The target is a four-helix bundle copper-binding protein from unclassified Candidatus Margulisiibacteriota.

Target sequence: MAKILELSDQIRECIGITKDCANTCTETQTYCLQLGGNHAELNHMRMLLDCTEMCNTCSDVMMRGSDYYQSICYTCAEICEWTAASCDQFEDMKMGMCADTCRQCANVCRQMSGKMGERSAA

Starting nanobody, numbered sequentially along the chain: QVQLQESGGGSVQAGGSLTLSCAASGYTYNTLFMGWFRQAPGKENEGVAAIRFIVDKLTYADSVKGRFTISRDNAKDTVYLRMNSLKPEDTAIYYCASYAYGPGYGVLYDYWGQGTQVTVSS

This is the structural model for those sequences.
């Protein structure tokens, strides 16, 4: 008999949120390059690029039901937090929107990481 | 569905004041951002003021800092924009906008009102 892969509603929601974060980081890269200056600084651009790749990877491993998705989500949450902090060094609204999307992504990825990522007393 | 309804637009003389209201109705899972954008004739849409819910911070465009105040009524899903010391360059259509996850697995939506005209004569 063929196995049936069934994803919970929580996992499906996290998949969507991580894909939205990746898309937002990609759009933000273009926005930052158009502005130039500090928006296009190497460290900031690297954070946006790394966040894009990690979020896509995290979404894909959850979608496949890979055994290691919890550890990938843990790392994704940390990268999303760092990226949000990098965006918050700027005052413009588009950078704030990117930061907030990254923080929401970090929150849901932290929940998916389970004991590996949330070993505190929660 | 989330619907946004602006009110409070109108005409004033330079130096005057107006307060815009944006009432939200419908259901939303998680709002990241709610605020005001404006579009003047022949110009691109620009962000004016917003509430960033995850970080609990207010943000303002440089052109309106010190003159405009955004606030919200927690009991009524309503956001206000108090505009003081109005200038002719503030003349625009003002749109309320919300950036939130709605129905569906992690689908991020931007919700927009129909706009309200603000006209400031010299």
């Amino acid at each position: 008999m063929a196995k049936i892969l069934e994803l919970s509603d929580q996992i499906r929601e996290c998949i969507g949120i991580t894909k939205d974060c990746a898309n937002t980081c990609t759009e933000t890269q273009t926005y930052c390059l158009q502005l130039g200056g500090n928006h296009a600084e190497l460290n900031h651009m690297r954070m946006l690029l790394d966040c894009t790749e990690m979020c896509n990877t995290c979404s894909d491993v959850m979608m496949r039901g890979s055994d290691y998705y919890q550890s990938i989500c843990y790392t994704c949450a940390e990268i999303c937090e760092w990226t949000a902090a990098s965006c918050d060094q700027f005052e413009d609204m588009k950078m704030g929107m990117c930061a907030d999307t990254c923080r929401q992504c970090a929150n849901v990825c932290r929940q998916m990481s389970g004991k590996m990522g949330e070993r505190s007393a929660a | 569905q989330v619907q946004l309804q602006e009110s409070g637009g109108g005409s004033v003389q330079a130096g005057g004041s107006l307060t815009l209201s944006c009432a939200a109705s419908g259901y939303t899972y998680n709002t990241l951002f709610m605020g005001w954008f404006r579009q003047a004739p022949g110009k691109e849409n620009e962000g004016v003021a917003a509430i960033r819910f995850i970080v609990d911070k207010l943000t303002y465009a440089d052109s309106v800092k010190g003159r405009f105040t955004i606030s919200r009524d927690n009991a009524k899903d309503t956001v206000y924009l108090r505009m003081n010391s109005l200038k002719p360059e503030d003349t625009a259509i003002y749109y309320c906008a919300s950036y939130a996850y709605g129905p569906g697995y992690g689908v991020l939506y931007d919700y927009w009102g129909q706009g309200t005209q603000v006209t400031v004569s010299s």

All structures and effects on binding here are predictions from computer-built interfaces, not measurements.

## Variant 1: position 101

The first swap is Y to F at position 101, in the nanobody's CDR3, and it scores below the starting design, which remains the parent. Y101 rests against the target's I17 and Q104, whereas the F variant cannot be placed reliably on the target. Only a hydroxyl has been removed, so that group may matter. It makes no hydrogen bond to the target in this parent, though, and the contacts leave the drop unexplained.

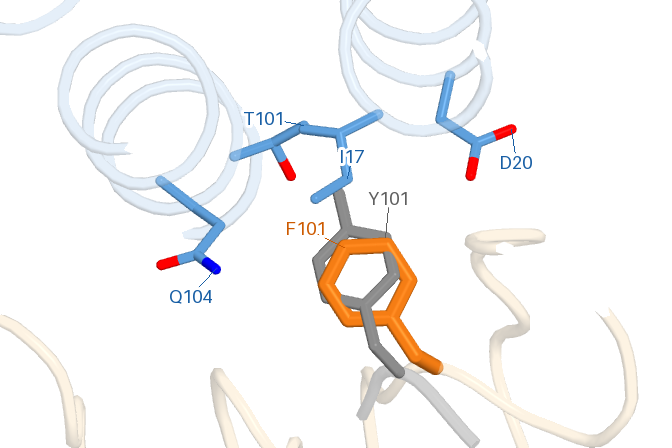
Y to F at position 101 near I17, D20 and Q104, with the old side chain gray, the new one orange and target residues blue. Only one of the repeated predictions is pictured each time, with dashes for its possible hydrogen bonds; the description keeps to bonds found in a majority of the models.

## Variant 2: positions 59 and 99

With T to A at position 59 and Y to S at position 99, computed binding goes down sharply. In the parent, T59 of CDR2 lies against the target's M93, and Y99 of CDR3 against its M97. The variant has no dependable binding geometry. Both swaps shrink side chains that cover methionines, which plausibly costs hydrophobic contact, but their effects cannot be separated. Neither is kept.

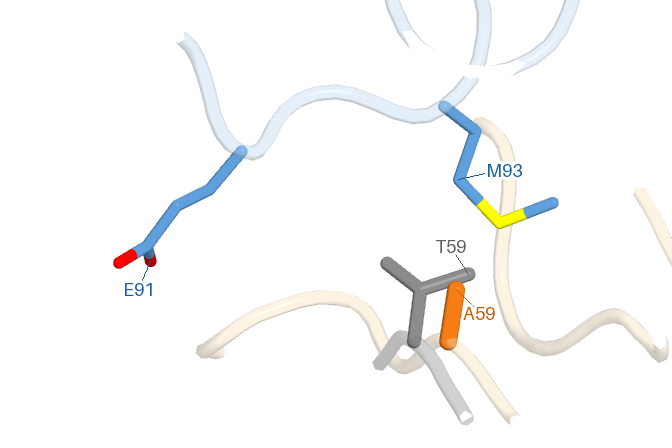
T to A at position 59, with the target's E91 and M93.

## Variant 3: position 33

Predicted affinity decreases steeply for F to V at position 33, in CDR1. The parent's F33 ring sits on the target's M97, and with valine the model finds no convincing way to dock. Aromatic rings pair well with methionine's polarizable sulfur, and a short, branched valine probably cannot reach far enough to substitute.

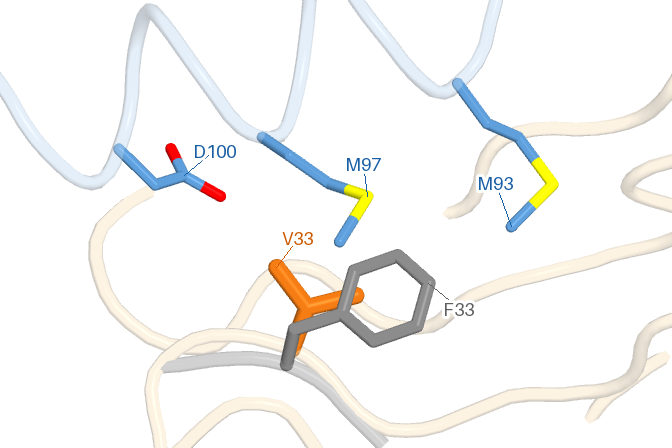
F to V at position 33, beside the target's M93, M97 and D100.

## Variant 4: position 33

A swap of F to W at position 33 scores about level with the parent. Tryptophan meets the target's M97 just as phenylalanine does and picks up no new partner. This suggests that an aromatic face is useful here, while the second ring adds little. The parent keeps F33.

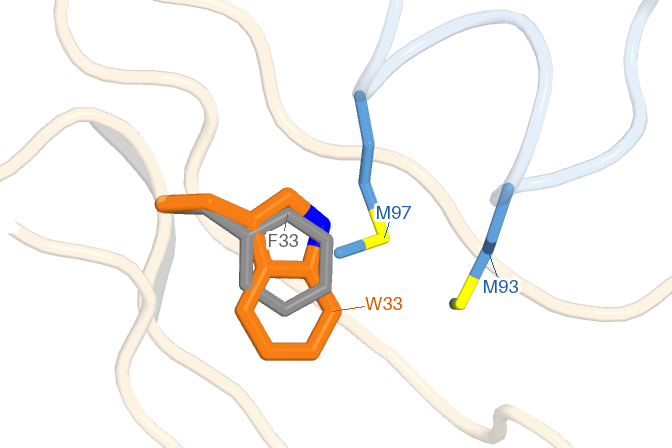
F to W at position 33, with the target's M93 and M97.

## Variant 5: position 54

For I to M at position 54, in CDR2, computed binding goes up. Isoleucine contacts the target's R103 and Q104, and methionine keeps both while also reaching D100. Elsewhere, the nanobody's L32 loses touch with Q104. These target residues are polar, but their side chains have carbon stretches that a nonpolar group can cover, and wider coverage may explain the gain in this background. This variant becomes the parent.

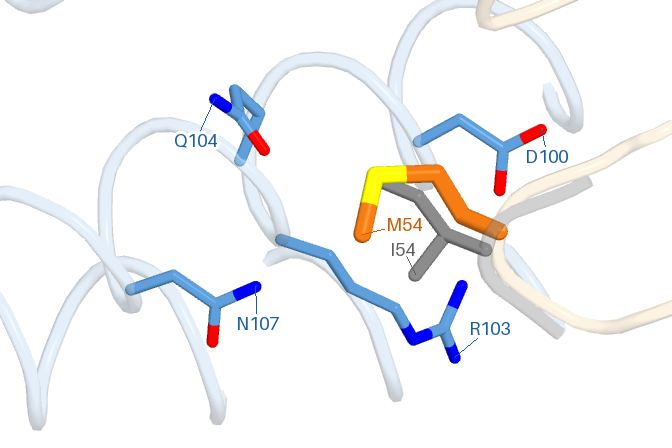
I to M at position 54, near the target's D100, R103 and Q104.

## Variant 6: position 33

On the M54 parent, F to W at position 33 decreases predicted affinity. Here F33 touches both M93 and M97 of the target, while W33 holds only M97. The bulkier ring may be unable to sit against both methionines at once, so a swap that is harmless in the starting design now has something to lose. F33 stays.

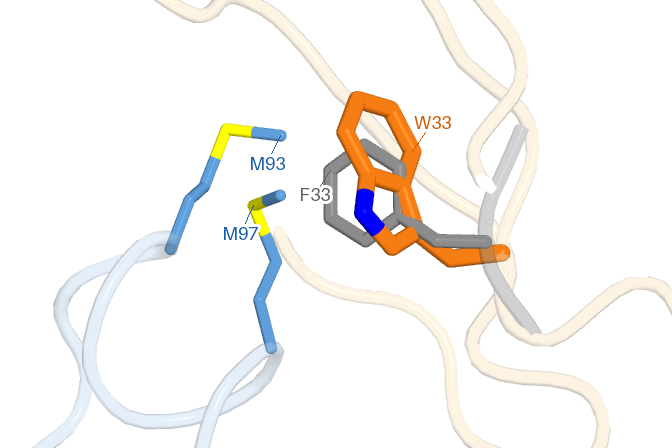
F to W at position 33, shown against the target's M93 and M97.

## Variant 7: position 101

Swapping Y to G at position 101 scores far below the parent. Tyrosine spans the target's I17 and Q104, and glycine makes no consistent contact. The nanobody's L32 regains Q104, but its M54 loses D100. Removing the ring probably leaves a gap over I17, and glycine may also loosen CDR3.

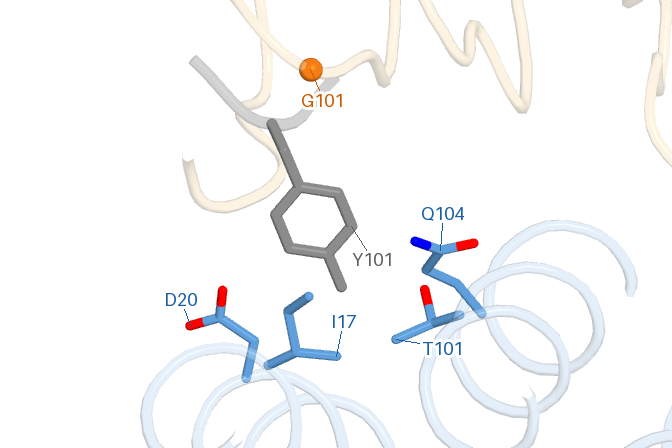
Y to G at position 101, with the target's I17, D20, T101 and Q104.

## Variant 8: position 106

Next comes G to L at position 106, in CDR3, and computed binding goes down heavily. G106 only grazes the target's E13, G16, I17 and D20, and the leucine variant settles into no trustworthy complex. Light contact need not mean spare room. The loop may pass so close to the helix that leucine cannot fit, or it may need a backbone shape that favors glycine.

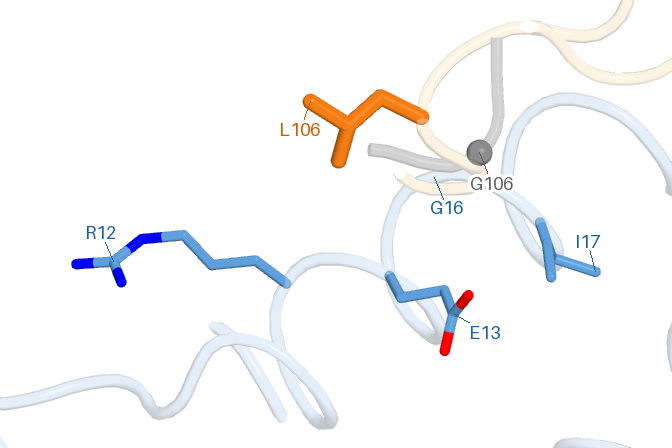
G to L at position 106, facing the target's E13, G16 and I17.

## Variant 9: position 55

A large decrease in predicted affinity follows V to E at position 55, in CDR2. V55 leans on the target's R103, but the glutamate variant's placement is uncertain. An acid beside an arginine looks attractive on paper. However, it gives up a nonpolar contact, is costly to strip of water and could be repelled by the target's nearby D100. The parent is unchanged.

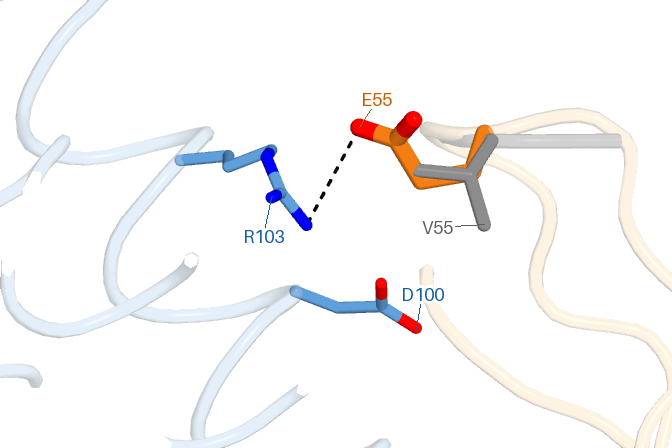
V to E at position 55, near the target's D100 and R103.

## Variant 10: position 108

The variant with L to P at position 108, in CDR3, scores above the parent and replaces it. L108 lies against the target's D20 and hydrogen bonds to it through the backbone. Proline, which has no backbone NH, keeps the side-chain contact without that bond, and the nanobody's Y101 now hydrogen bonds to D20.

The shift spreads further: L32 recovers the target's Q104, F33 leaves M93, and Y105 gives up both its hydrogen bond and its packing with D9. Proline may stiffen the loop in a shape that presents Y101 well, although so many changes make the cause hard to pin down.

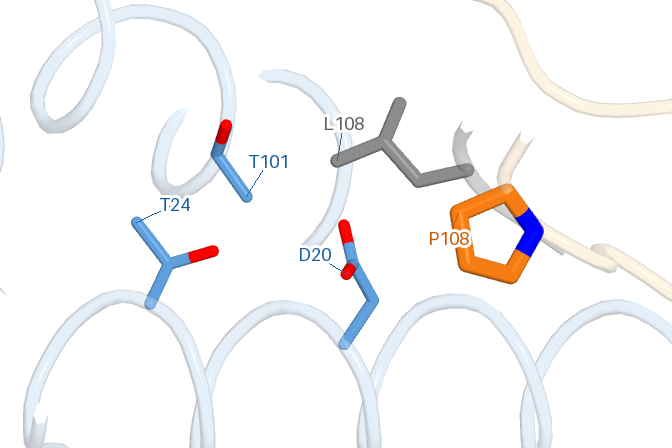
L to P at position 108, with the target's D20, T24 and T101.

## Variant 11: position 33

In the P108 background, F to W at position 33 makes computed binding go down. Both rings contact the target's M97, so the differences lie elsewhere. The nanobody's F37 gains M97, its Y99 gains T101, and its Y101 forms a hydrogen bond to E13. Meanwhile, Y101 and P108 lose their hold on the target's D20. The larger ring seems to shift the binder, and the new contacts apparently fail to make up for D20.

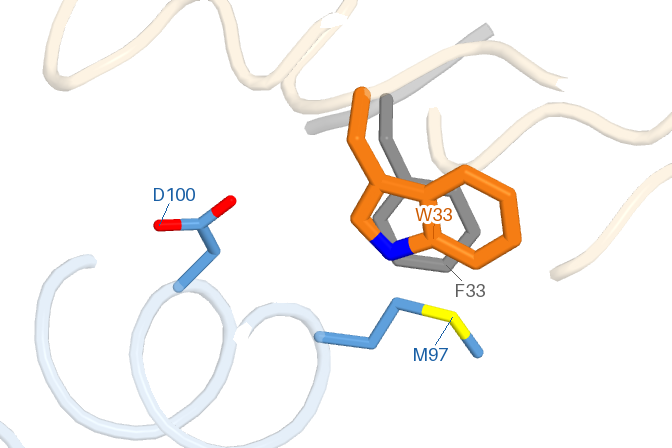
F to W at position 33, next to the target's M97 and D100.

## Variant 12: position 52

Changing R to K at position 52, in CDR2, scores far below the parent. R52 forms salt bridges with the target's D88 and D100 and lies against G96 and D100, despite the like charge of R103 close by. With lysine, no reliable complex emerges. Charge alone appears insufficient: arginine's broad, flat guanidinium can engage two carboxylates in a way that lysine's shorter side chain and single amine probably cannot.

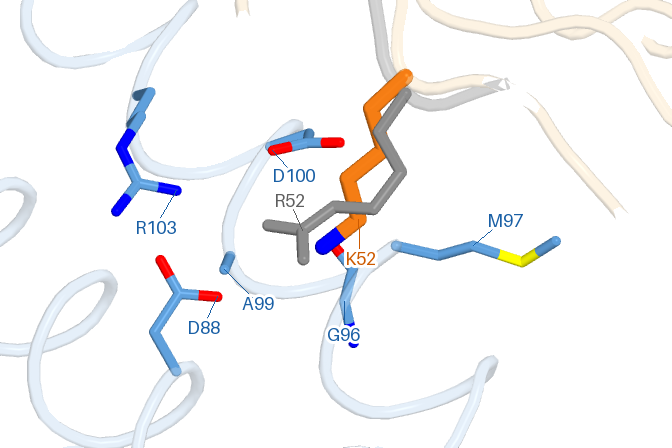
R to K at position 52, with the variant laid onto the parent's pose near the target's D88, G96, D100 and R103.

## Variant 13: positions 101 and 106

Combining Y to G at position 101 with G to S at position 106 greatly decreases predicted affinity. The parent's Y101 covers the target's I17, D20 and Q104 and hydrogen bonds to D20, while G106 brushes E13, G16 and I17. The variant's docking is unresolved. Losing the tyrosine is already very costly in variant 7 and could be enough here, so this says little about serine itself.

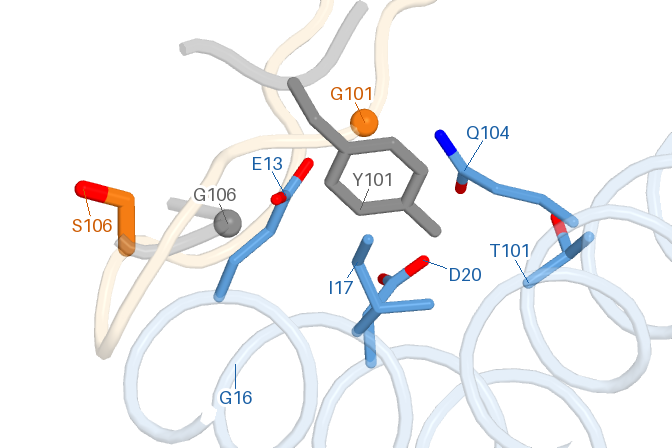
Y to G at position 101 and G to S at position 106, near the target's E13, G16, I17, D20 and Q104.

## Variant 14: position 104

Computed binding holds about steady with G to Y at position 104, in CDR3. The glycine skims the target's D9, R12 and E13, and the tyrosine finds no lasting partner. The ring probably points toward solvent, where it neither helps nor obstructs. The swap is not carried forward.

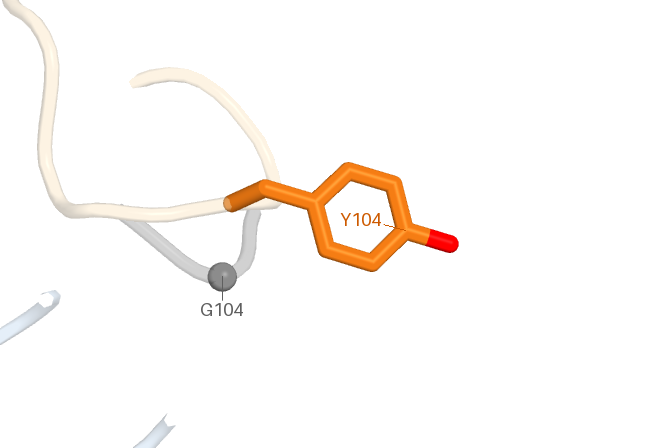
G to Y at position 104, with no target residue close enough to be drawn.

## Variant 15: positions 29 and 54

This variant pairs Y to S at position 29 with M to I at position 54, and predicted affinity increases, making it the parent. Position 29, in CDR1, has no persistent target contact either way. The restored I54 touches the target's D100, R103 and Q104, just as M54 does, so methionine is not needed to reach D100 in this background. The contacts do not explain the gain, and neither swap can be credited alone.

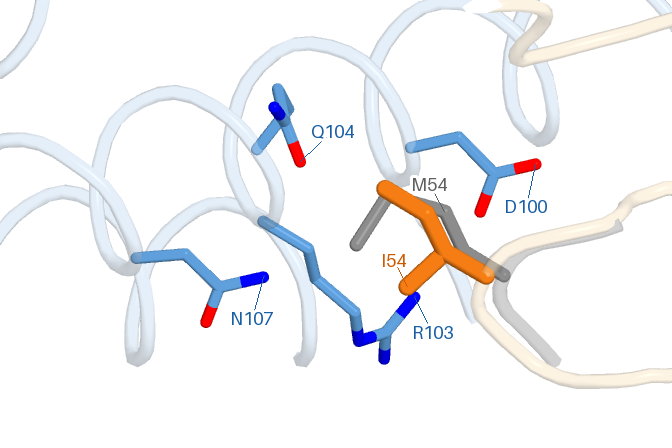
M to I at position 54, beside the target's D100, R103 and Q104.

## Variant 16: position 104

Repeating G to Y at position 104 on this parent leaves predicted affinity essentially unchanged. Tyrosine again trades glycine's faint contact with the target's D9, R12 and E13 for no stable contact, and the nanobody's A50 slips off the target's M93. The position appears to tolerate bulk without rewarding it, and G104 stays.

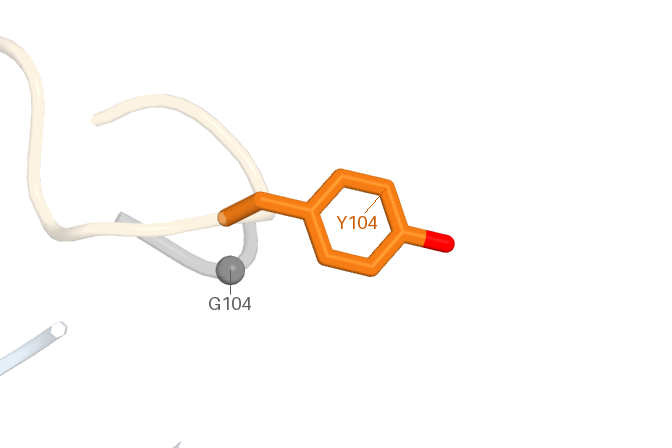
G to Y at position 104, without any target residue near enough to show.

## What the predictions favor

The best design is variant 15, which scores far above the start, with moderate confidence in its modelled interface. Its net changes are Y to S at position 29 and L to P at position 108.

Final sequence: QVQLQESGGGSVQAGGSLTLSCAASGYTSNTLFMGWFRQAPGKENEGVAAIRFIVDKLTYADSVKGRFTISRDNAKDTVYLRMNSLKPEDTAIYYCASYAYGPGYGVPYDYWGQGTQVTVSS

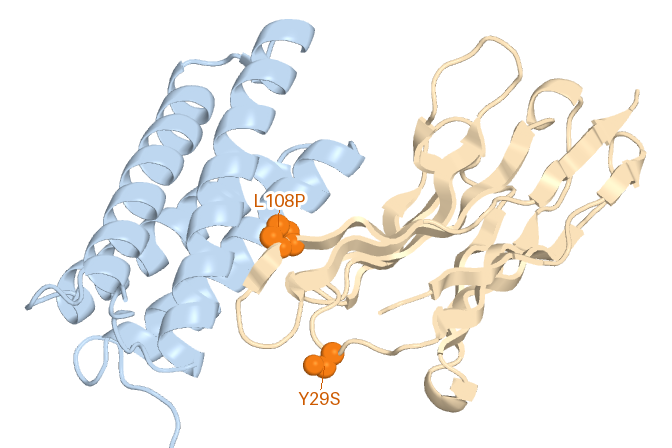
The whole final complex, with the target pale blue, the nanobody pale orange and side chains that differ from the start as orange spheres.

On one side of the site, the predictions favor arginine at binder position 52, bridging the target's D88 and D100. Around it they favor nonpolar side chains: phenylalanine at 33 on M97, isoleucine or methionine at 54 across D100, R103 and Q104, and valine at 55 on R103. The binder's A50 and T59 cover M93, and its framework K65 forms a salt bridge with E91, though none of these three is tested alone.

On the other side, the favored CDR3 centers on the target's D20, with hydrogen bonds from Y99 and Y101 and proline at 108 resting against it. Y101 also covers the target's I17 and Q104, Y105 lies on R12, and glycine suits position 106.

The predictions argue against lysine at 52, glutamate at 55, leucine at 106, phenylalanine or glycine at 101, and shrinking 59 and 99 together. At 33, valine is very costly and tryptophan is neutral at best. Overall, they favor a binder that covers the target's methionines, meets its aspartates with arginine and tyrosine, and adds no bulk where CDR3 passes G16.